Biochemist: The target is a rhodanese-related sulfurtransferase from Actinomycetota.

Target sequence: MDSRPAIDRVLDESREGMRRTQVGELLALVDAGALVVDTRPVEQRERDGELPGALVVDRNVLEWRLDPTSPNRLDVADDPDRVVVVVCNEGYSSSLAAESLRRLGLRNATDLEGGFQAWLSVQPGSGTSRS

Starting antibody Fv, numbered sequentially along each chain: VH: EVQLVQSGAEVKKPGESLKISCKGSGYSFLNHYIGWVRQMPGKGLEWMGIISLLQNEIRYSPSFQGQVTISADKSITTAYLQWSSLKASDTAMYYCARHRFFGFTNKMDLWGQGTLVTVSS VL: DIVMTQTPLSSPVTLGQPASISCRSSQSVVHRLGYNYLSWLQQRPGQPPRLLIYEASNRASGVPDRFSGSGAGTDFTLKISRVEAEDVGVYYCMQTLEYPHTFGGGTKVEIK

Here is the predicted structure of the unmutated complex.
Amino acid sequence: MDSRPAIDRVLDESREGMRRTQVGELLALVDAGALVVDTRPVEQRERDGELPGALVVDRNVLEWRLDPTSPNRLDVADDPDRVVVVVCNEGYSSSLAAESLRRLGLRNATDLEGGFQAWLSVQPGSGTSRS
Amino acid sequence: EVQLVQSGAEVKKPGESLKISCKGSGYSFLNHYIGWVRQMPGKGLEWMGIISLLQNEIRYSPSFQGQVTISADKSITTAYLQWSSLKASDTAMYYCARHRFFGFTNKMDLWGQGTLVTVSS
Amino acid sequence: DIVMTQTPLSSPVTLGQPASISCRSSQSVVHRLGYNYLSWLQQRPGQPPRLLIYEASNRASGVPDRFSGSGAGTDFTLKISRVEAEDVGVYYCMQTLEYPHTFGGGTKVEIK
């Protein structure tokens, strides 16, 4: 009998068929044209810092801002084939968000494994901050 | 080949308009910024401003705000610098440069060849 | 605006000898996570600028290892360990921590 929380099963299902982005791949994907989307709320960004060069998009409106057919889309959300890497704090809600974007037809939508915290942990000087 | 190619030298009179171009090739134009730098004859480098297509944002140095217009056309991967009314003091070399600006990477790593603008009566 | 001050203005050097260029900023150019957003550019006669060093000490691709950068905060140094004829030109420091980005006044390196 599987006693895991249901959300863990949903996360596993959301990640099926998704190639999650590793922290070490992120710069190369950006250079190749990927759109990096930071869904962390303002409080987390103020506490832990911005991800420079990422687009900040509130999770609550993400689908409308990135759907190429939406009248509310961002100007840059004009290519359904563009790689989109969703970033949350630790790489959980971003998997759900990426699956939601894939269901819209953004077939190359994925997320950053480990989220912003994993990316931050491999940056020079990452072990010296206190917050 | 990764490069920025600028439009050719211009000889203009005061009061004339001008638009010079900077075409990027060999890399993802959307995810990189284009900055503009002025170098007056015999002088150093001056940062004029920058355009981010990803952020849909243009920033100007205060010295150049209202004096020039920075723009871009994504479809032909080209950035522009333009004047509505040139002055003799606009005589200079103008460079465009790609600014890589993601995460903590922050560097101007690719420069155009420059466009010489001469404004004289 | 962050003012960048370079010394010396001119650095004539004997071929094969070292050169050292100083750059001081009016404010710290350190990002709050510890990155020094200080670059060094080289402009050879008649050529566009070329990136040599970024983040105070990282050499750009294709830059020979005789070029090195050091320093932190407000004080930075570019060193050329053994000056070659091709190193003649003007060297600029540049901060990219905040807008407007600003350059130092330049240091001319020439062979005496």

Structural biologist: The structures and binding effects here are computed predictions that experiments would have to confirm.

Biochemist: What does heavy-chain L30I + T105L do?

Structural biologist: Initially, L30 rests against target V76, and T105 grazes target L27. The mutant ranks far better and becomes the reference. I30 keeps its partner, L105 packs against target L27, and heavy-chain K74 gains contact with target D75 and a salt bridge to D78. Leucine plausibly suits its nonpolar neighbour better than threonine, but neither mutation can be credited alone.

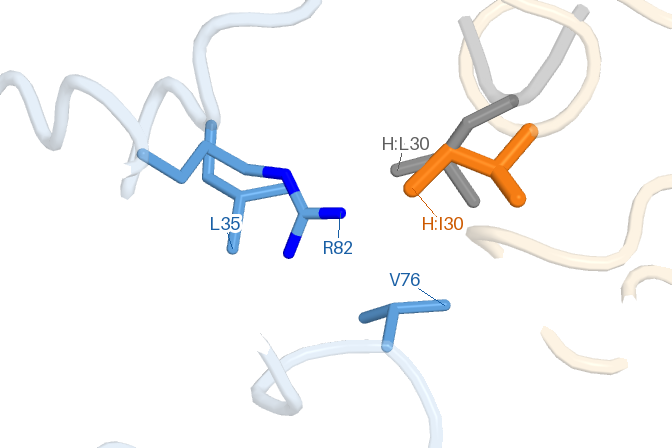
Heavy-chain L30I near target L35, V76 and R82, with the old side chain gray, the new orange and the target blue. These views use one predicted model apiece and draw its polar contacts as dashes; the discussion ignores those that don't recur across predictions.

Biochemist: And heavy-chain L54Q + F102S?

Structural biologist: L54 touches target L55, while F102 nestles among target L26, L27, V30, V36, L51 and G53. This scores far below the reference. No reliable pose emerges, but small, polar serine probably cannot fill that hydrophobic pocket, and L54Q may contribute.

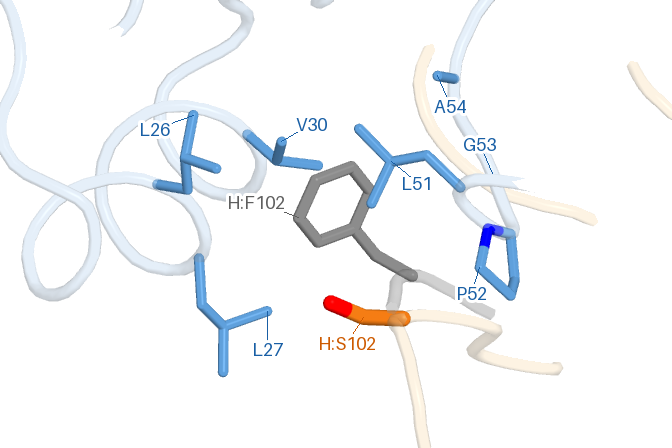
Heavy-chain F102S overlaid on the reference pose, near target L26, L27, V30 and L51.

Biochemist: What about light-chain Y35A?

Structural biologist: The tyrosine lies against target P124. Replacing it is predicted to weaken binding greatly. Alanine makes no lasting contact, and heavy-chain contacts with target P52 and G53 diminish. An aromatic ring against proline likely steadies this side of the interface.

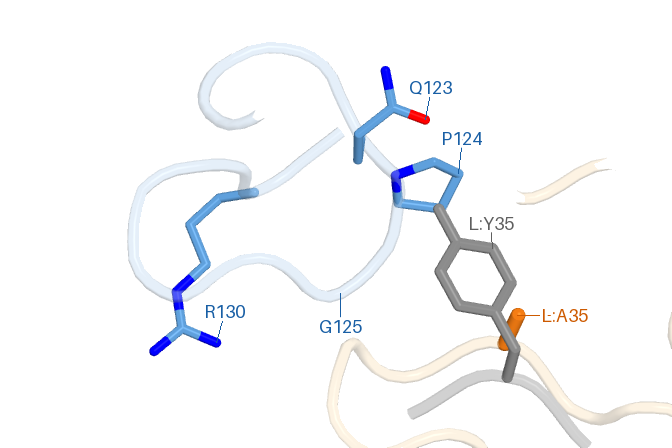
Light-chain Y35A beside target Q123, P124 and G125.

Biochemist: How does heavy-chain G103L + light-chain L33N fare?

Structural biologist: G103 shares a backbone hydrogen bond with target P52, and L33 touches target G125. The pair ranks far worse. L103 keeps the bond and reaches target L26, L51 and W119, while N33 meets target Q123. However, heavy-chain H32 and Q55 lose hydrogen bonds to target D31 and G53, which may outweigh the added packing.

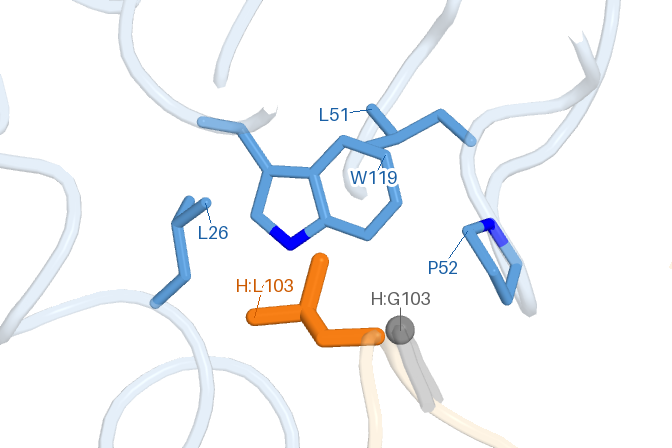
Heavy-chain G103L among target L26, L51, P52 and W119.

Biochemist: And light-chain G34P + N58Y?

Structural biologist: G34 brushes target R130, and N58 has no consistent partner. The mutant scores far below the reference and cannot be placed with confidence. Those sparse contacts don't explain why, though proline might distort the first light-chain loop.

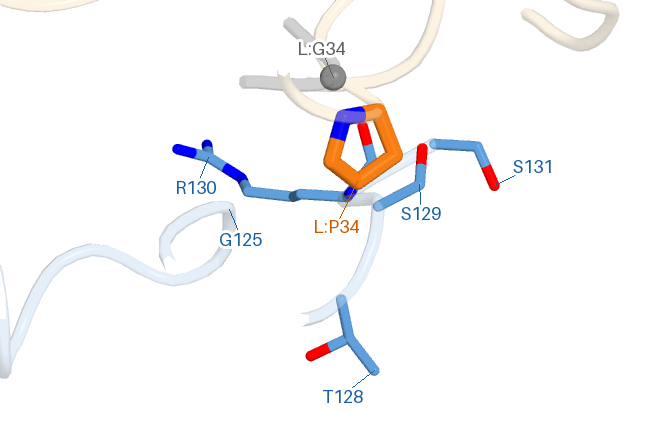
Light-chain G34P overlaid on the reference pose, near target G125 and R130.

Biochemist: What happens with heavy-chain G103L + F104P?

Structural biologist: G103 bonds to target P52, and F104 contacts target P52, W119 and Q123. Together the mutations are predicted to weaken binding. L103 touches target P52 and W119 but loses the backbone bond, while P104 only skims target Q123. Proline may bend the loop away from good hydrogen-bonding geometry.

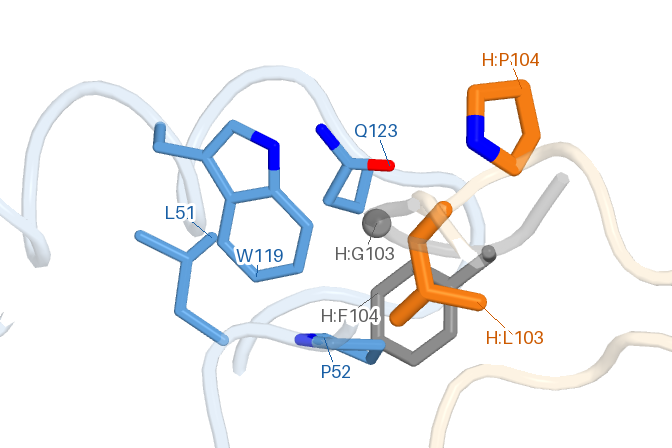
Heavy-chain G103L + F104P beside target P52, W119 and Q123.

Biochemist: What about heavy-chain S28N?

Structural biologist: Serine lightly touches target V30 through G33. Asparagine ranks worse, despite settling against target G33. A larger polar group may be awkward to accommodate beside this helix end.

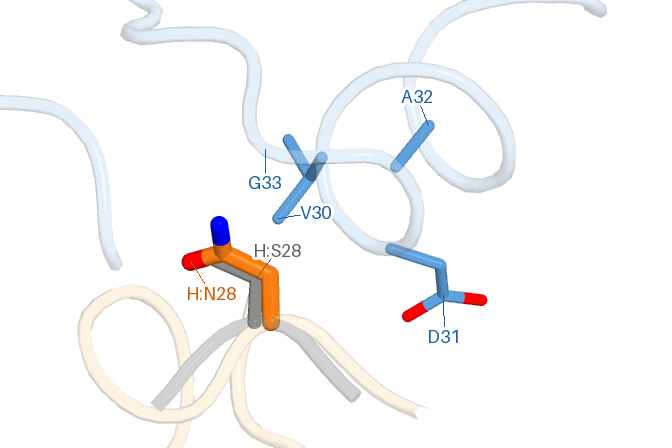
Heavy-chain S28N near target V30, D31, A32 and G33.

Biochemist: And heavy-chain S28A?

Structural biologist: Starting from the same glancing contacts, this ranks better and becomes the reference. Alanine touches that stretch just as lightly, so contacts don't explain the gain. Perhaps a small side chain with no polar group to desolvate fits best.

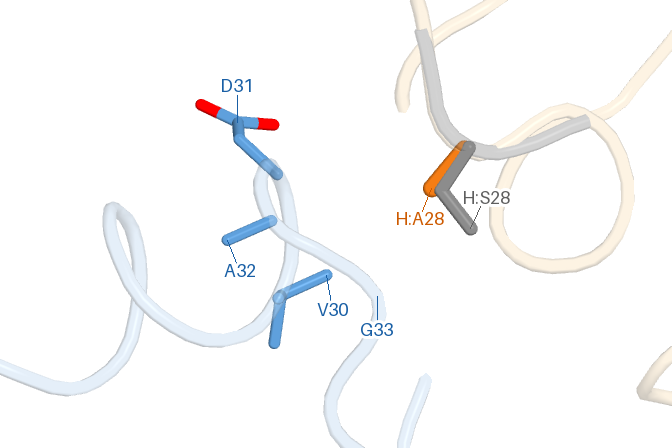
Heavy-chain S28A near target V30, D31, A32 and G33.

Biochemist: What does light-chain L33I do?

Structural biologist: Leucine now skims target L120, P124 and G125. The mutant ranks about level, so the reference stands. Isoleucine brushes target L120, G125 and S126, suggesting that this loose fit accepts either shape.

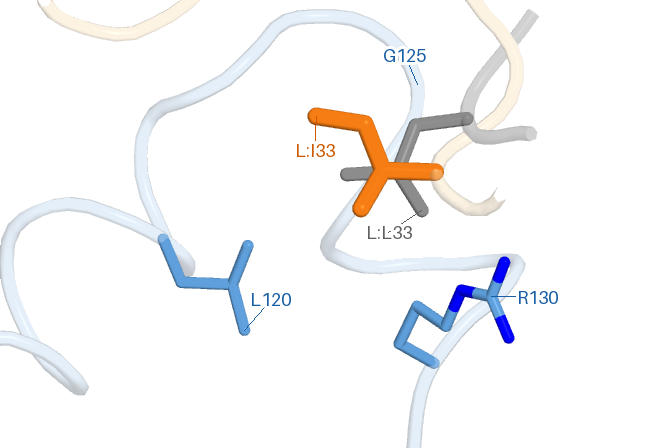
Light-chain L33I beside target L120, G125 and R130.

Biochemist: How about heavy-chain F104N?

Structural biologist: The ring lies against target P52, W119 and Q123. The mutation is predicted to strengthen binding and joins the reference. Asparagine only grazes target W119 and Q123, but heavy-chain F102 now reaches target A54, and light-chain L33 gains packing with target W119 and a backbone hydrogen bond to G125. Removing the ring may let its neighbours seat more closely.

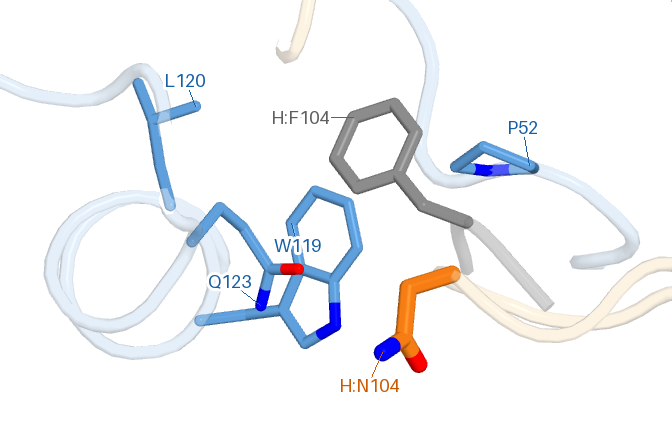
Heavy-chain F104N near target P52, W119 and Q123.

Biochemist: And heavy-chain H32F + F102M?

Structural biologist: H32 hydrogen-bonds to target D31, and F102 occupies the hydrophobic pocket. This ranks far worse, with no dependable pose. Phenylalanine cannot supply histidine's hydrogen bond, and flexible methionine may fill the pocket poorly. Either could be responsible.

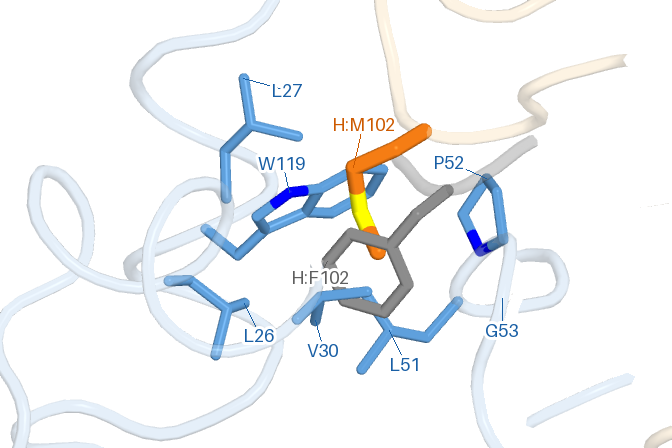
Heavy-chain F102M among target L26, L27, V30 and L51.

Biochemist: What about heavy-chain G103L alone?

Structural biologist: Glycine still makes its backbone bond to target P52. Predicted binding is essentially unchanged, and the reference keeps glycine. Leucine preserves the bond and adds target L26, L51 and W119, but heavy-chain F101 loses target P52 and G53, and heavy-chain F102 loses target L51. These changes may cancel. That casts suspicion on its earlier partner mutations, although the reference has since changed.

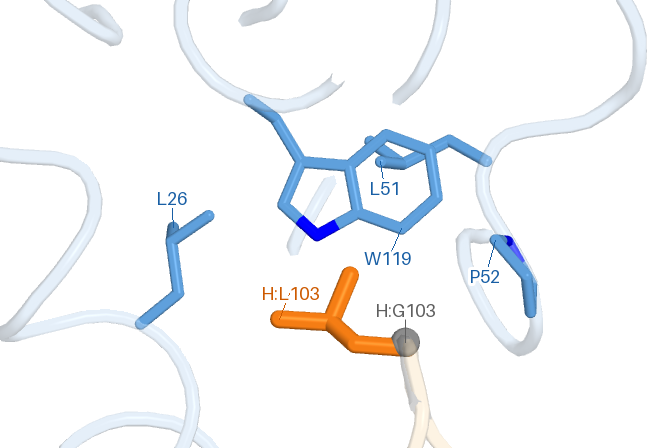
Heavy-chain G103L beside target L26, L51, P52 and W119.

Biochemist: How does heavy-chain L54Y fare?

Structural biologist: Leucine sits loosely by target L35, G53, L55 and V76. Tyrosine scores far below it, leaving the pose uncertain. Such light contacts explain little, but the ring may be too bulky here.

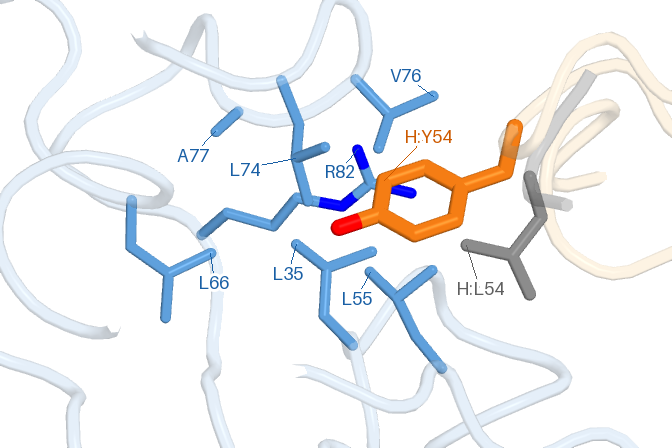
Heavy-chain L54Y overlaid on the reference pose, near target L35, L55 and V76.

Biochemist: And heavy-chain F102L + light-chain L33N?

Structural biologist: F102 fills its pocket, while L33 contacts target W119, Q123 and G125. The pair is predicted to weaken binding sharply, and no trustworthy pose results. Both mutations shed nonpolar surface, a plausible cause, but their effects cannot be separated.

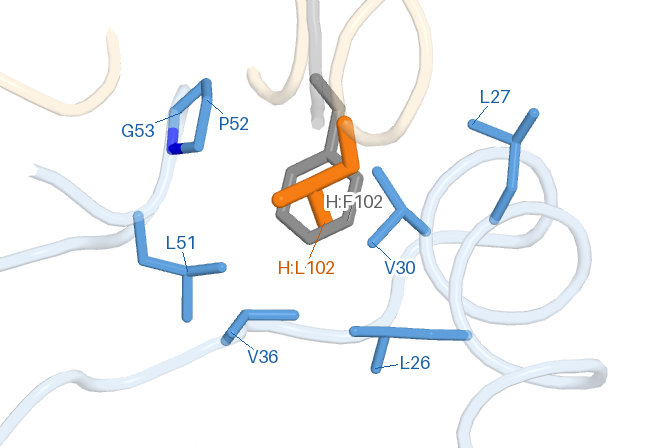
Heavy-chain F102L among target L26, L27, V30, V36 and L51.

Biochemist: Which design ranks best overall?

Structural biologist: Heavy-chain S28A + L30I + F104N + T105L, which scores far above the start and has a confidently predicted interface.

Its sequence: VH: EVQLVQSGAEVKKPGESLKISCKGSGYAFINHYIGWVRQMPGKGLEWMGIISLLQNEIRYSPSFQGQVTISADKSITTAYLQWSSLKASDTAMYYCARHRFFGNLNKMDLWGQGTLVTVSS VL: DIVMTQTPLSSPVTLGQPASISCRSSQSVVHRLGYNYLSWLQQRPGQPPRLLIYEASNRASGVPDRFSGSGAGTDFTLKISRVEAEDVGVYYCMQTLEYPHTFGGGTKVEIK

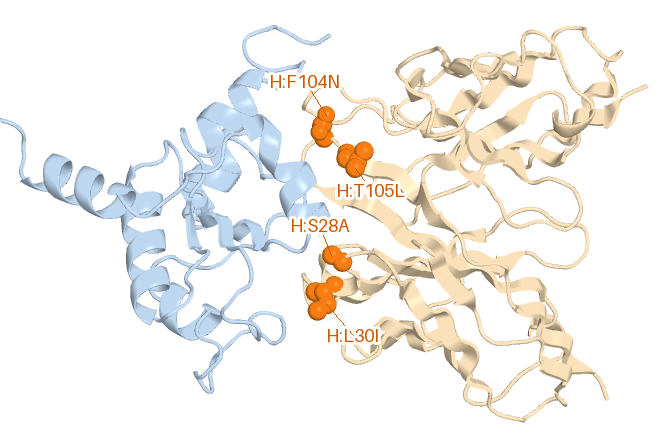
The final complex, with the target pale blue, the binder pale orange and side chains differing from the start as orange spheres.

Biochemist: So what does this target want from a binder?

Structural biologist: The predictions favor a hydrophobic core from the heavy chain: F102 in the pocket around target L26, V30 and L51, with L105 on target L27 and, farther out, I30 on target V76. Polar contacts surround it. Heavy-chain H32 and R100 engage target D31, heavy-chain K74 pairs with target D78, and heavy-chain N31, Q55 and G103 hydrogen-bond to the target backbone. Aromatic light-chain Y35 covers target P124, and aliphatic light-chain L33 meets target W119.

They also favor restraint in size, with alanine at heavy-chain 28 and asparagine over phenylalanine at heavy-chain 104. They disfavor heavy-chain S28N and L54Y, and light-chain Y35A. Less certainly, since these changes come only in pairs, they argue against replacing heavy-chain F102, making light-chain 33 polar, or placing proline at heavy-chain 104 or light-chain 34.